# Fitting an antibody to a charged surface of a WYL domain

Charged side chains are well solvated in water, so a binder that buries them must supply partners in return. The site considered here, on a WYL domain-containing protein from Rossellomorea marisflavi, posed that problem with both signs of charge, spread across strands and loops.

Target sequence: MKLIALSQNEGIKIDIIYFDGESFTKRKILVHHFTEQTVDAYCYLRKAPRTFKTDGILAVSLDSHSLEERSG

Starting antibody Fv: VH: QVQLVQSGAELKKPGSSVKVSCKASGYTFIDYDINWVKQAPGQGLEWIGRIDPGWLVTHYNQDFKDKATLTVDKSTNTAYMELSSLRSEDTAVYYCARGNDEALRDWGQGTLVTVSS VL: DIQMTQSPSTLSASVGDRVTITCKASENVDDYLSWYQQKPGKAPKLLIYGASNLHTGVPSRFSGSGSGTDFTLTISSLQPDDFATYYCGQDYDNTLTFGQGTKVEVK

This is the structural model for those sequences.
């Protein structure tokens, strides 16, 4: 969650590995707002807003070639 | 079990319109895109567009932006595709599919739309 | 739009053969590439997502490889159930595009 808060508060793009319950996807996002349950972000792949479930965010990094374990 | 159940076959005259439904069950409707795919007889797959039911964002294949209109009804977990100004070239099977930005994971059974004079 | 070109368009094979189908993208799509199987009169079904990840319930004789522009679907030992048409599809940008399909038929 530390990088998610950093993205929201500092306007920094982050890379995530997202598991939707069935498959993994990779996204570059800019976090607008987050809660314990959801992350509302601008998704650069889709050039549109997206909502991600917080518990589906398995990895977060500042670099598209590196991954950090997310809290939780 | 994820299911996408489409409305039945349609026989239409040129110049008319058709609205195909796709009722979703077995998952949280607003969490995934609904995509629409055309397959003309004996032909390959052609993506029409997608709609995000949560944000109501649509993306269209440029070839279909004046042909197809995608909508959803969140209260019934149903996606719709309307095809306007039907022509013989619009004769095809139309599929809806649940997507997650990498793949079309679950597909409806298809709806045959036949346009004949 | 990103164009996807499959090779070959038609492939004749026997049960037990190793089958390889290729898909080339006109632009980089990273690993946002999927493979689908379709039998006559039925909807397509997902085989591979993210270039190389086997979808749930798909037999392990199917595998995918590649990244960027060049992708391959391999069937290690063709079974009778595998005679079908195969499509690749990319979803890297806001316009999903499919290859033209590869029909795998009995030799």

Structures and binding changes alike came from a computer model's predictions for each variant, and none was measured. Numbering is sequential along each chain. Antibody residues are marked HC (heavy chain) or LC (light chain), and unmarked residues belong to the target. The parent sequence is the best design at each stage.

## The acidic loop and the basic patch

The first variant combined HC D31->S, HC Y32->Q and LC Y49->L. HC D31 had formed a salt bridge with K53, HC Y32 had lain against D20 and hydrogen-bonded to its backbone, and the framework residue LC Y49 had rested on S23. With these mutations, the binder was predicted to bind far less tightly. No reliable pose emerged, perhaps because a charge pair and both aromatic rings disappeared together.

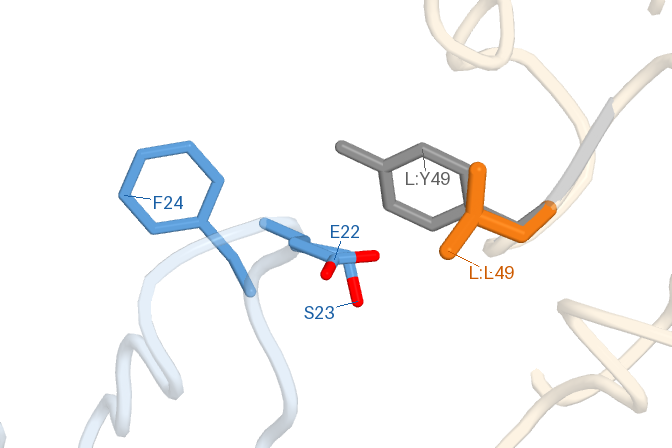
LC Y49->L near E22, S23 and F24, overlaid on the parent's pose, with the old side chain gray, the new one orange and target residues blue. Dashes in these pictures mark polar contacts in a single prediction; the description keeps to bonds found in a majority of the models.

Next came HC Y32->A, HC W55->L, HC R105->S and LC N94->Y. HC Y32 had touched D20, HC W55 had covered D40, P49 and R50, HC R105 had paired with D20 and E22, and LC N94 had contacted R46. This variant was expected to bind far more weakly than the parent sequence. The model could not place it confidently, and the smaller heavy-chain residues may have left too little contact.

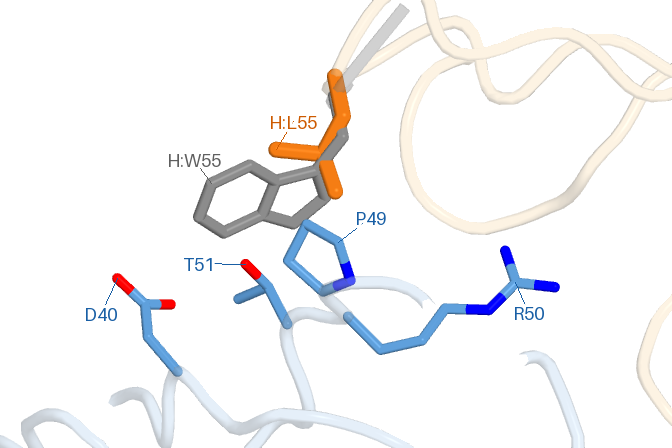
HC W55->L near D40, P49, R50 and T51, overlaid on the parent's pose.

Another variant carried HC Y32->R, HC R98->Q, HC D101->R and LC Y92->G. HC Y32 had adjoined D20, HC R98 had paired with E22, HC D101 had bridged R27, R46 and R50, and LC Y92 had grazed L45 and R46. With these in place, predicted binding was far weaker, and the pose was uncertain. Putting arginine into an arginine cluster was a plausible, though unisolated, cause.

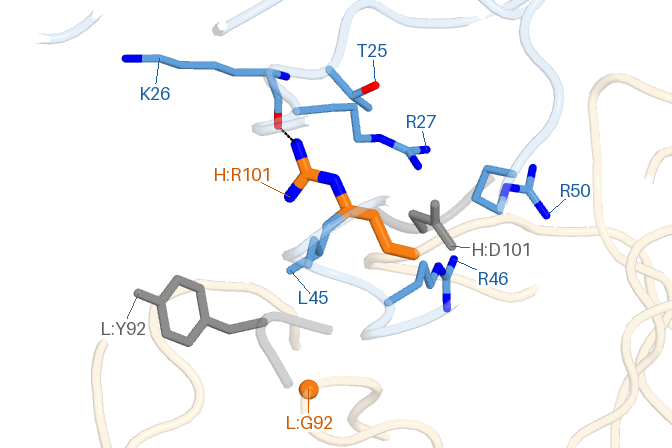
HC D101->R and LC Y92->G near R27, L45, R46 and R50.

HC Y32->R was then combined with HC D101->E and LC D93->G. The tyrosine had contacted D20, HC D101 the arginine cluster, and LC D93 the side of R46, through its own backbone. The binder was predicted to bind more tightly, and this variant became the parent sequence. HC R32 formed salt bridges with D20 and E22, HC E101 kept the cluster's salt bridges while also packing against R50, and LC G93 preserved the backbone bond. LC Y92 settled onto L45, although HC R105 released D20 and LC N94 loosened from R46. Better charge matching may explain the gain, but no mutation could be credited separately.

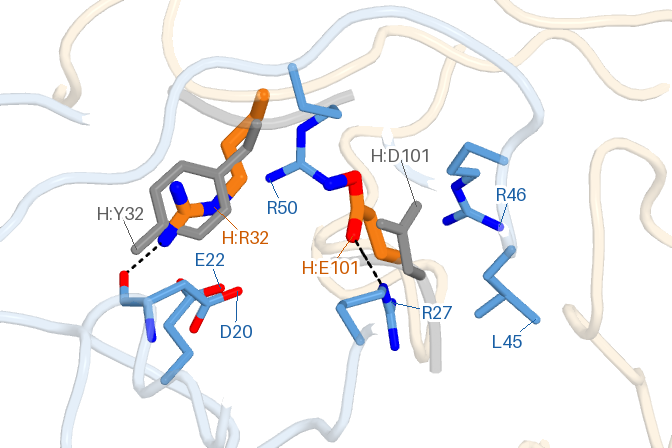
HC D101->E and HC Y32->R with D20, E22, R27, R46 and R50.

## Aromatic contacts and the rim of the basic patch

LC Y32->W replaced a tyrosine that had hydrogen-bonded to R27 and the K26 backbone and packed against R27 and L45. Taken alone, it was predicted to bind far less tightly than the parent sequence. No dependable pose remained; in this background, the lost hydroxyl or larger ring may have been hard to accommodate.

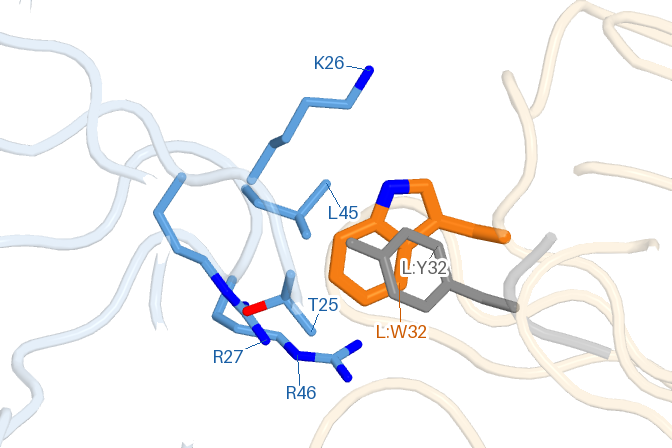
LC Y32->W beside T25, K26, R27 and L45.

HC R32->D, HC W55->F, HC N100->K and LC G93->D were made together. The old residues had engaged, respectively, D20 and E22, the surface around P49, S23, and R46. Modelled binding was far weaker, with no convincing placement. Aspartate facing the acidic loop could have been repulsive, but the other mutations confounded that reading.

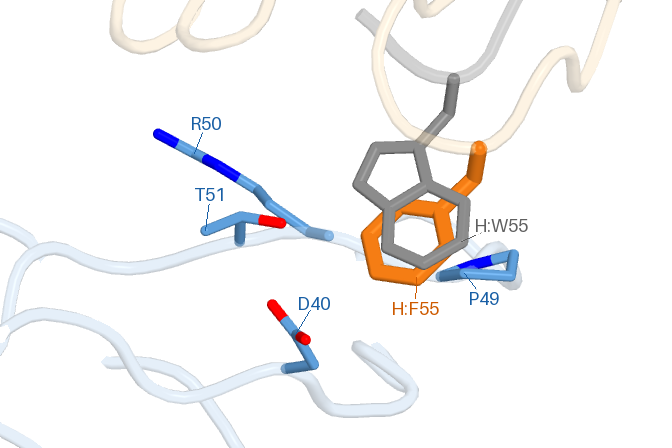
HC W55->F beside D40, P49, R50 and T51.

The next set was HC R50->Y, HC N100->R, LC D91->N and LC N94->D. HC R50 had lain near the like-charged R46, HC N100 had hydrogen-bonded to S23, LC D91 had paired with R46, and LC N94 had brushed L45 through K47. The binder was predicted to hold the target far less tightly. Its pose was unresolved, and neutralizing a partner of R46 was only one possible cause.

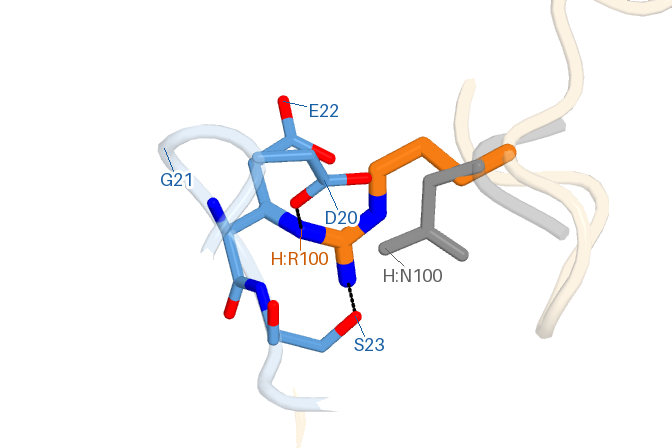
HC N100->R near D20, E22 and S23.

HC R50->Y was also tested separately, removing the positive charge near R46. This variant was expected to bind far more weakly than the parent sequence and had no trustworthy pose. The contacts did not explain this, since relieving repulsion should ordinarily help. The arginine may have supported the antibody's own loops.

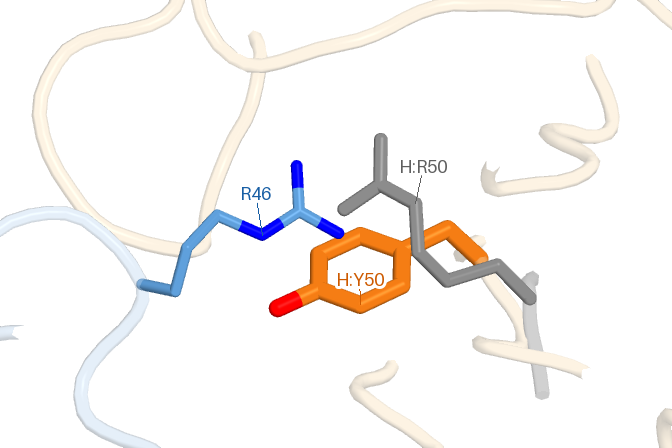
HC R50->Y beside target R46.

## Around E22 and the neighboring strands

HC R105->Q changed a residue that had packed against E22 and formed a salt bridge with it. With glutamine in place, predicted binding was weaker. The amide still touched and hydrogen-bonded to E22, but HC E102 lost its bond to S23. A neutral hydrogen bond apparently could not replace the charge pair.

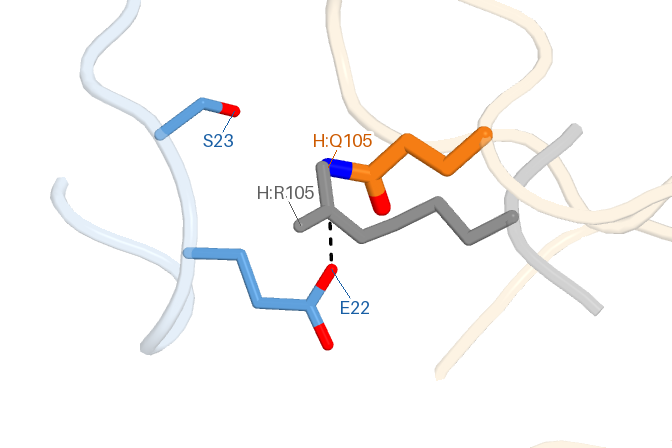
HC R105->Q beside E22 and S23.

One variant joined HC R32->P, HC R98->F, HC R105->P and LC Y92->K. All these arginines had paired with E22, HC R32 also with D20, while LC Y92 had rested on L45. The binder was predicted to bind far less tightly and could not be reliably positioned. The acidic loop had lost its countercharges, and the prolines may also have distorted the antibody's loops.

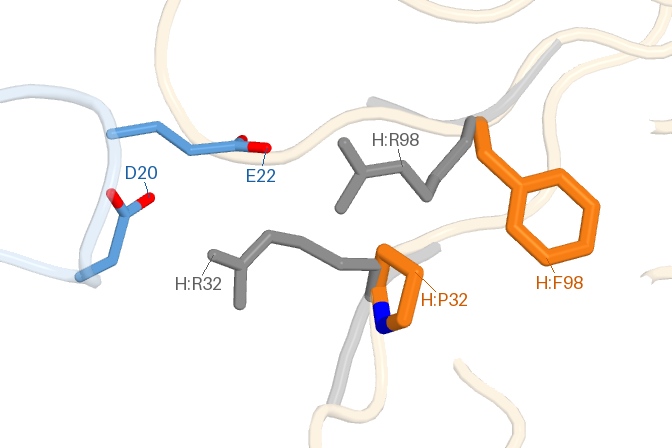
HC R32->P and HC R98->F near D20 and E22, overlaid on the parent's pose.

HC W55->F altered the ring that had covered D40, P49 and R50 and hydrogen-bonded to T51. Taken alone, it was expected to bind far more weakly than the parent sequence. No confident pose was found. Phenylalanine lacks the indole's breadth and its NH donor, so either loss may have mattered, here and in the earlier variants at this position.

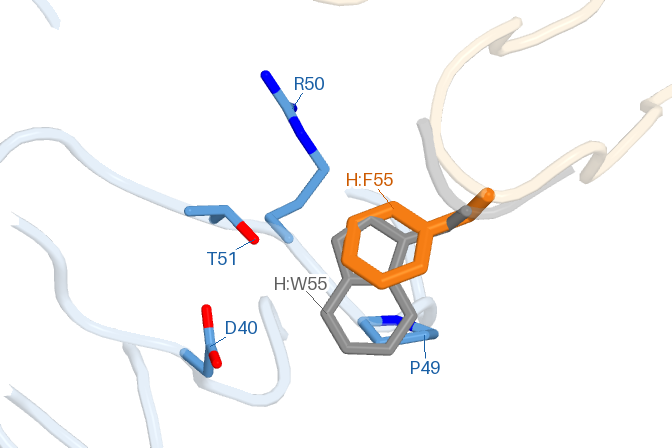
HC W55->F with D40, P49, R50 and T51.

HC E102->Q neutralized a side chain that had hydrogen-bonded to S23 and lain against T25. Computed binding was stronger, and the mutation entered the parent sequence. Glutamine packed against S23 and T25 and hydrogen-bonded to the F24 backbone. Elsewhere, HC D33 gained a salt bridge with R46, while some contacts with R27 faded. An amide, which can both donate and accept hydrogen bonds, probably suited this uncharged stretch better than a carboxylate.

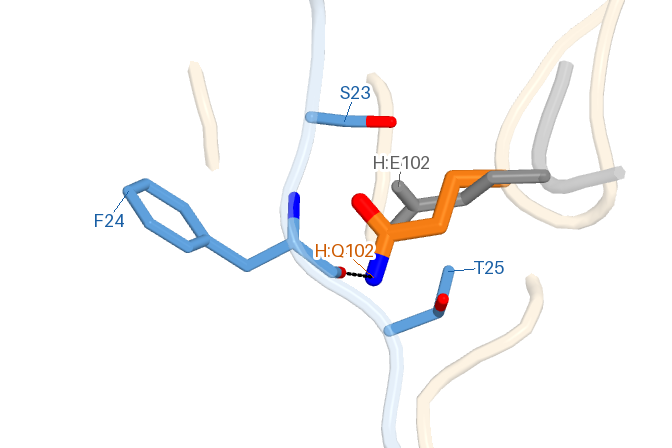
HC E102->Q against S23, F24 and T25.

HC G54->H added a side chain where there had been no persistent target contact. The binder was predicted to bind about as tightly, so the parent sequence was kept. Histidine hydrogen-bonded to T51, but LC G93 lost a backbone bond to L45, and these changes may have offset each other.

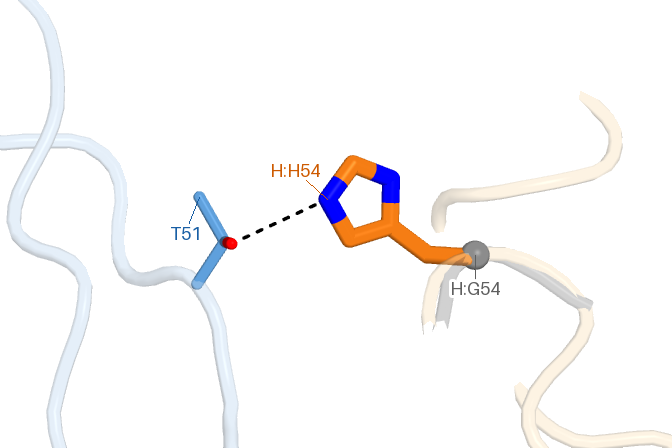
HC G54->H beside T51.

## The arginine cluster and its flanks

HC D31->E, HC E101->Q, LC D91->E and LC G93->D followed. HC D31 had paired with K53, HC E101 with R27, R46 and R50, and LC D91 with R46; LC G93 had made backbone bonds to L45 and R46. This variant was expected to bind far more weakly than the parent sequence. HC E31 retained K53, but HC Q101 merely packed against R27 and R46, LC E91 disengaged, and LC D93 only skimmed L45. HC D33 and HC D52 also released R50, suggesting a broad failure of charge pairing.

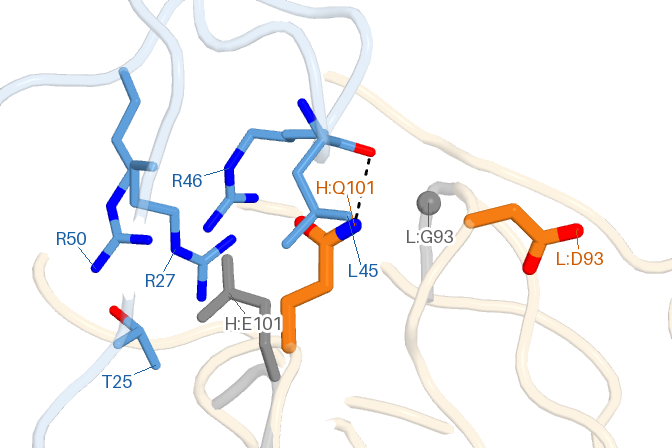
HC E101->Q and LC G93->D near R27, L45, R46 and R50.

HC D31->E was next combined with HC T58->A, LC Y32->W and LC H55->K. HC D31 had paired with K53, and LC Y32 had touched T25, L45 and the K26 backbone; the others had made no lasting contact. Predicted binding was stronger, and all these mutations joined the parent sequence. HC E31 kept its salt bridge, LC W32 spread across T25, R27 and L45, and HC A58 and LC K55 stayed clear of the target. HC N100 gained a hydrogen bond to E22, while HC R32 lost its salt bridges. Since LC Y32->W had fared badly before, its effect seemed to depend on the surrounding sequence, and the gain could not be assigned to it.

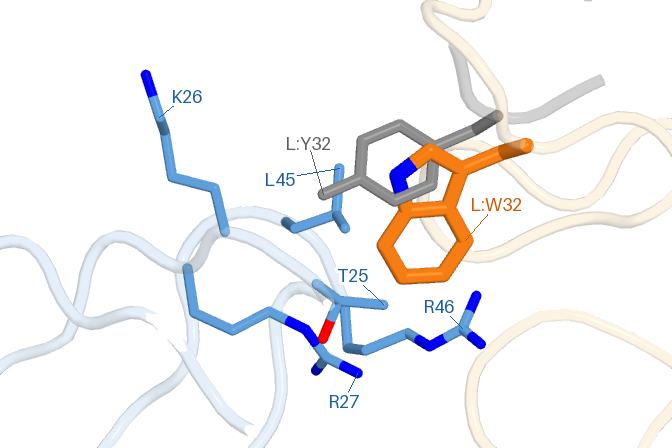
LC Y32->W against T25, R27 and L45.

Another variant introduced HC R50->Y, HC D52->E and LC Y49->R. HC R50 had sat near R46, HC D52 had paired with target R50, and LC Y49 had contacted S23 and the E22 backbone. The binder was predicted to bind far less tightly, without a credible pose. HC R50->Y, already damaging alone, may have been sufficient.

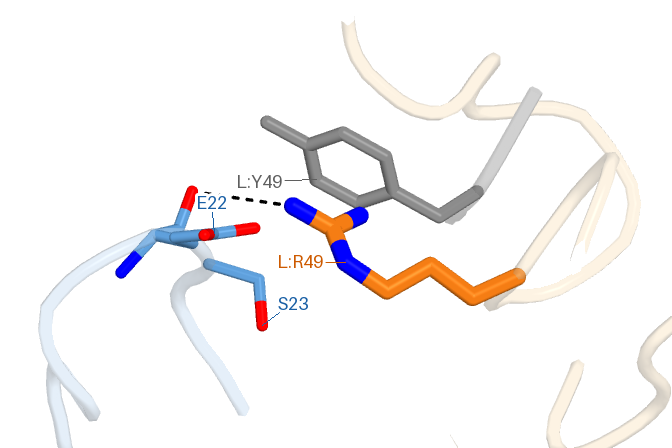
LC Y49->R near E22 and S23.

HC R50->D, HC W55->L, HC E101->P and HC R105->K were also combined. HC R50 had neighbored R46, HC W55 had covered the surface around P49, HC E101 had bridged R27 and R50, and HC R105 had paired with E22. This variant was expected to bind far more weakly than the parent sequence, and its placement was uncertain. Losing both the indole and the central carboxylate was a likely contributor.

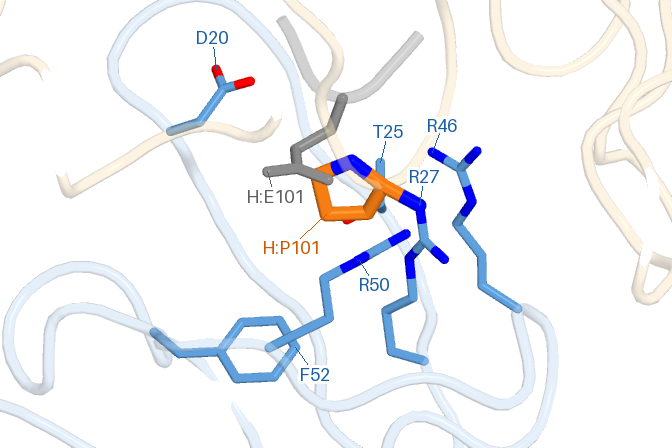
HC E101->P near D20, R27, R46 and R50.

## The interface as a whole

The best design carried HC D31->E, HC Y32->R, HC T58->A, HC D101->E and HC E102->Q, with LC Y32->W, LC H55->K and LC D93->G. It was predicted to bind far more tightly than the starting antibody, although its modelled interface was only moderately confident.

Final sequence: VH: QVQLVQSGAELKKPGSSVKVSCKASGYTFIERDINWVKQAPGQGLEWIGRIDPGWLVAHYNQDFKDKATLTVDKSTNTAYMELSSLRSEDTAVYYCARGNEQALRDWGQGTLVTVSS VL: DIQMTQSPSTLSASVGDRVTITCKASENVDDWLSWYQQKPGKAPKLLIYGASNLKTGVPSRFSGSGSGTDFTLTISSLQPDDFATYYCGQDYGNTLTFGQGTKVEVK

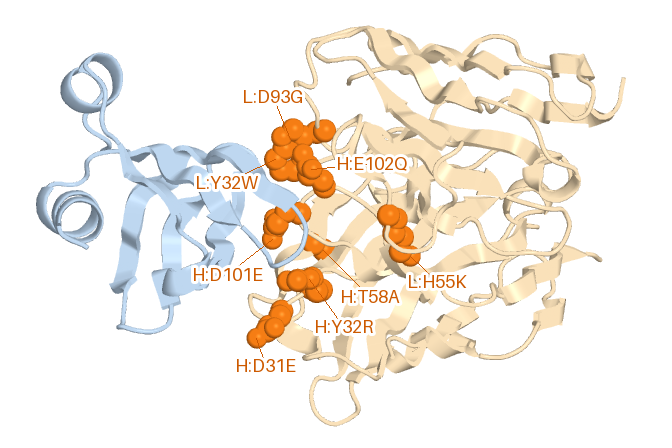
The final complex, with the target pale blue, the binder pale orange and mutated side chains as orange spheres.

The predictions favored matching charge region by region. Carboxylates at HC 33, HC 52, HC 101 and LC 91 met the cluster of R27, R46 and R50, and another at HC 31 met K53, though these positions were never tested singly. Arginine at HC 105 suited E22, and neutral glutamine at HC 102 suited the strand from S23 to T25. Tryptophan at HC 55 covered P49 and its neighbors, while aromatic rings at LC 32 and LC 92 rested on L45, with the preferred ring at LC 32 depending on context.

The predictions disfavored shrinking HC W55, neutralizing HC R105 and exchanging HC R50 for tyrosine, despite its apparently awkward charge. Combinations that removed the negative charge at HC 101 or stripped positive charge from around the acidic loop were also best avoided.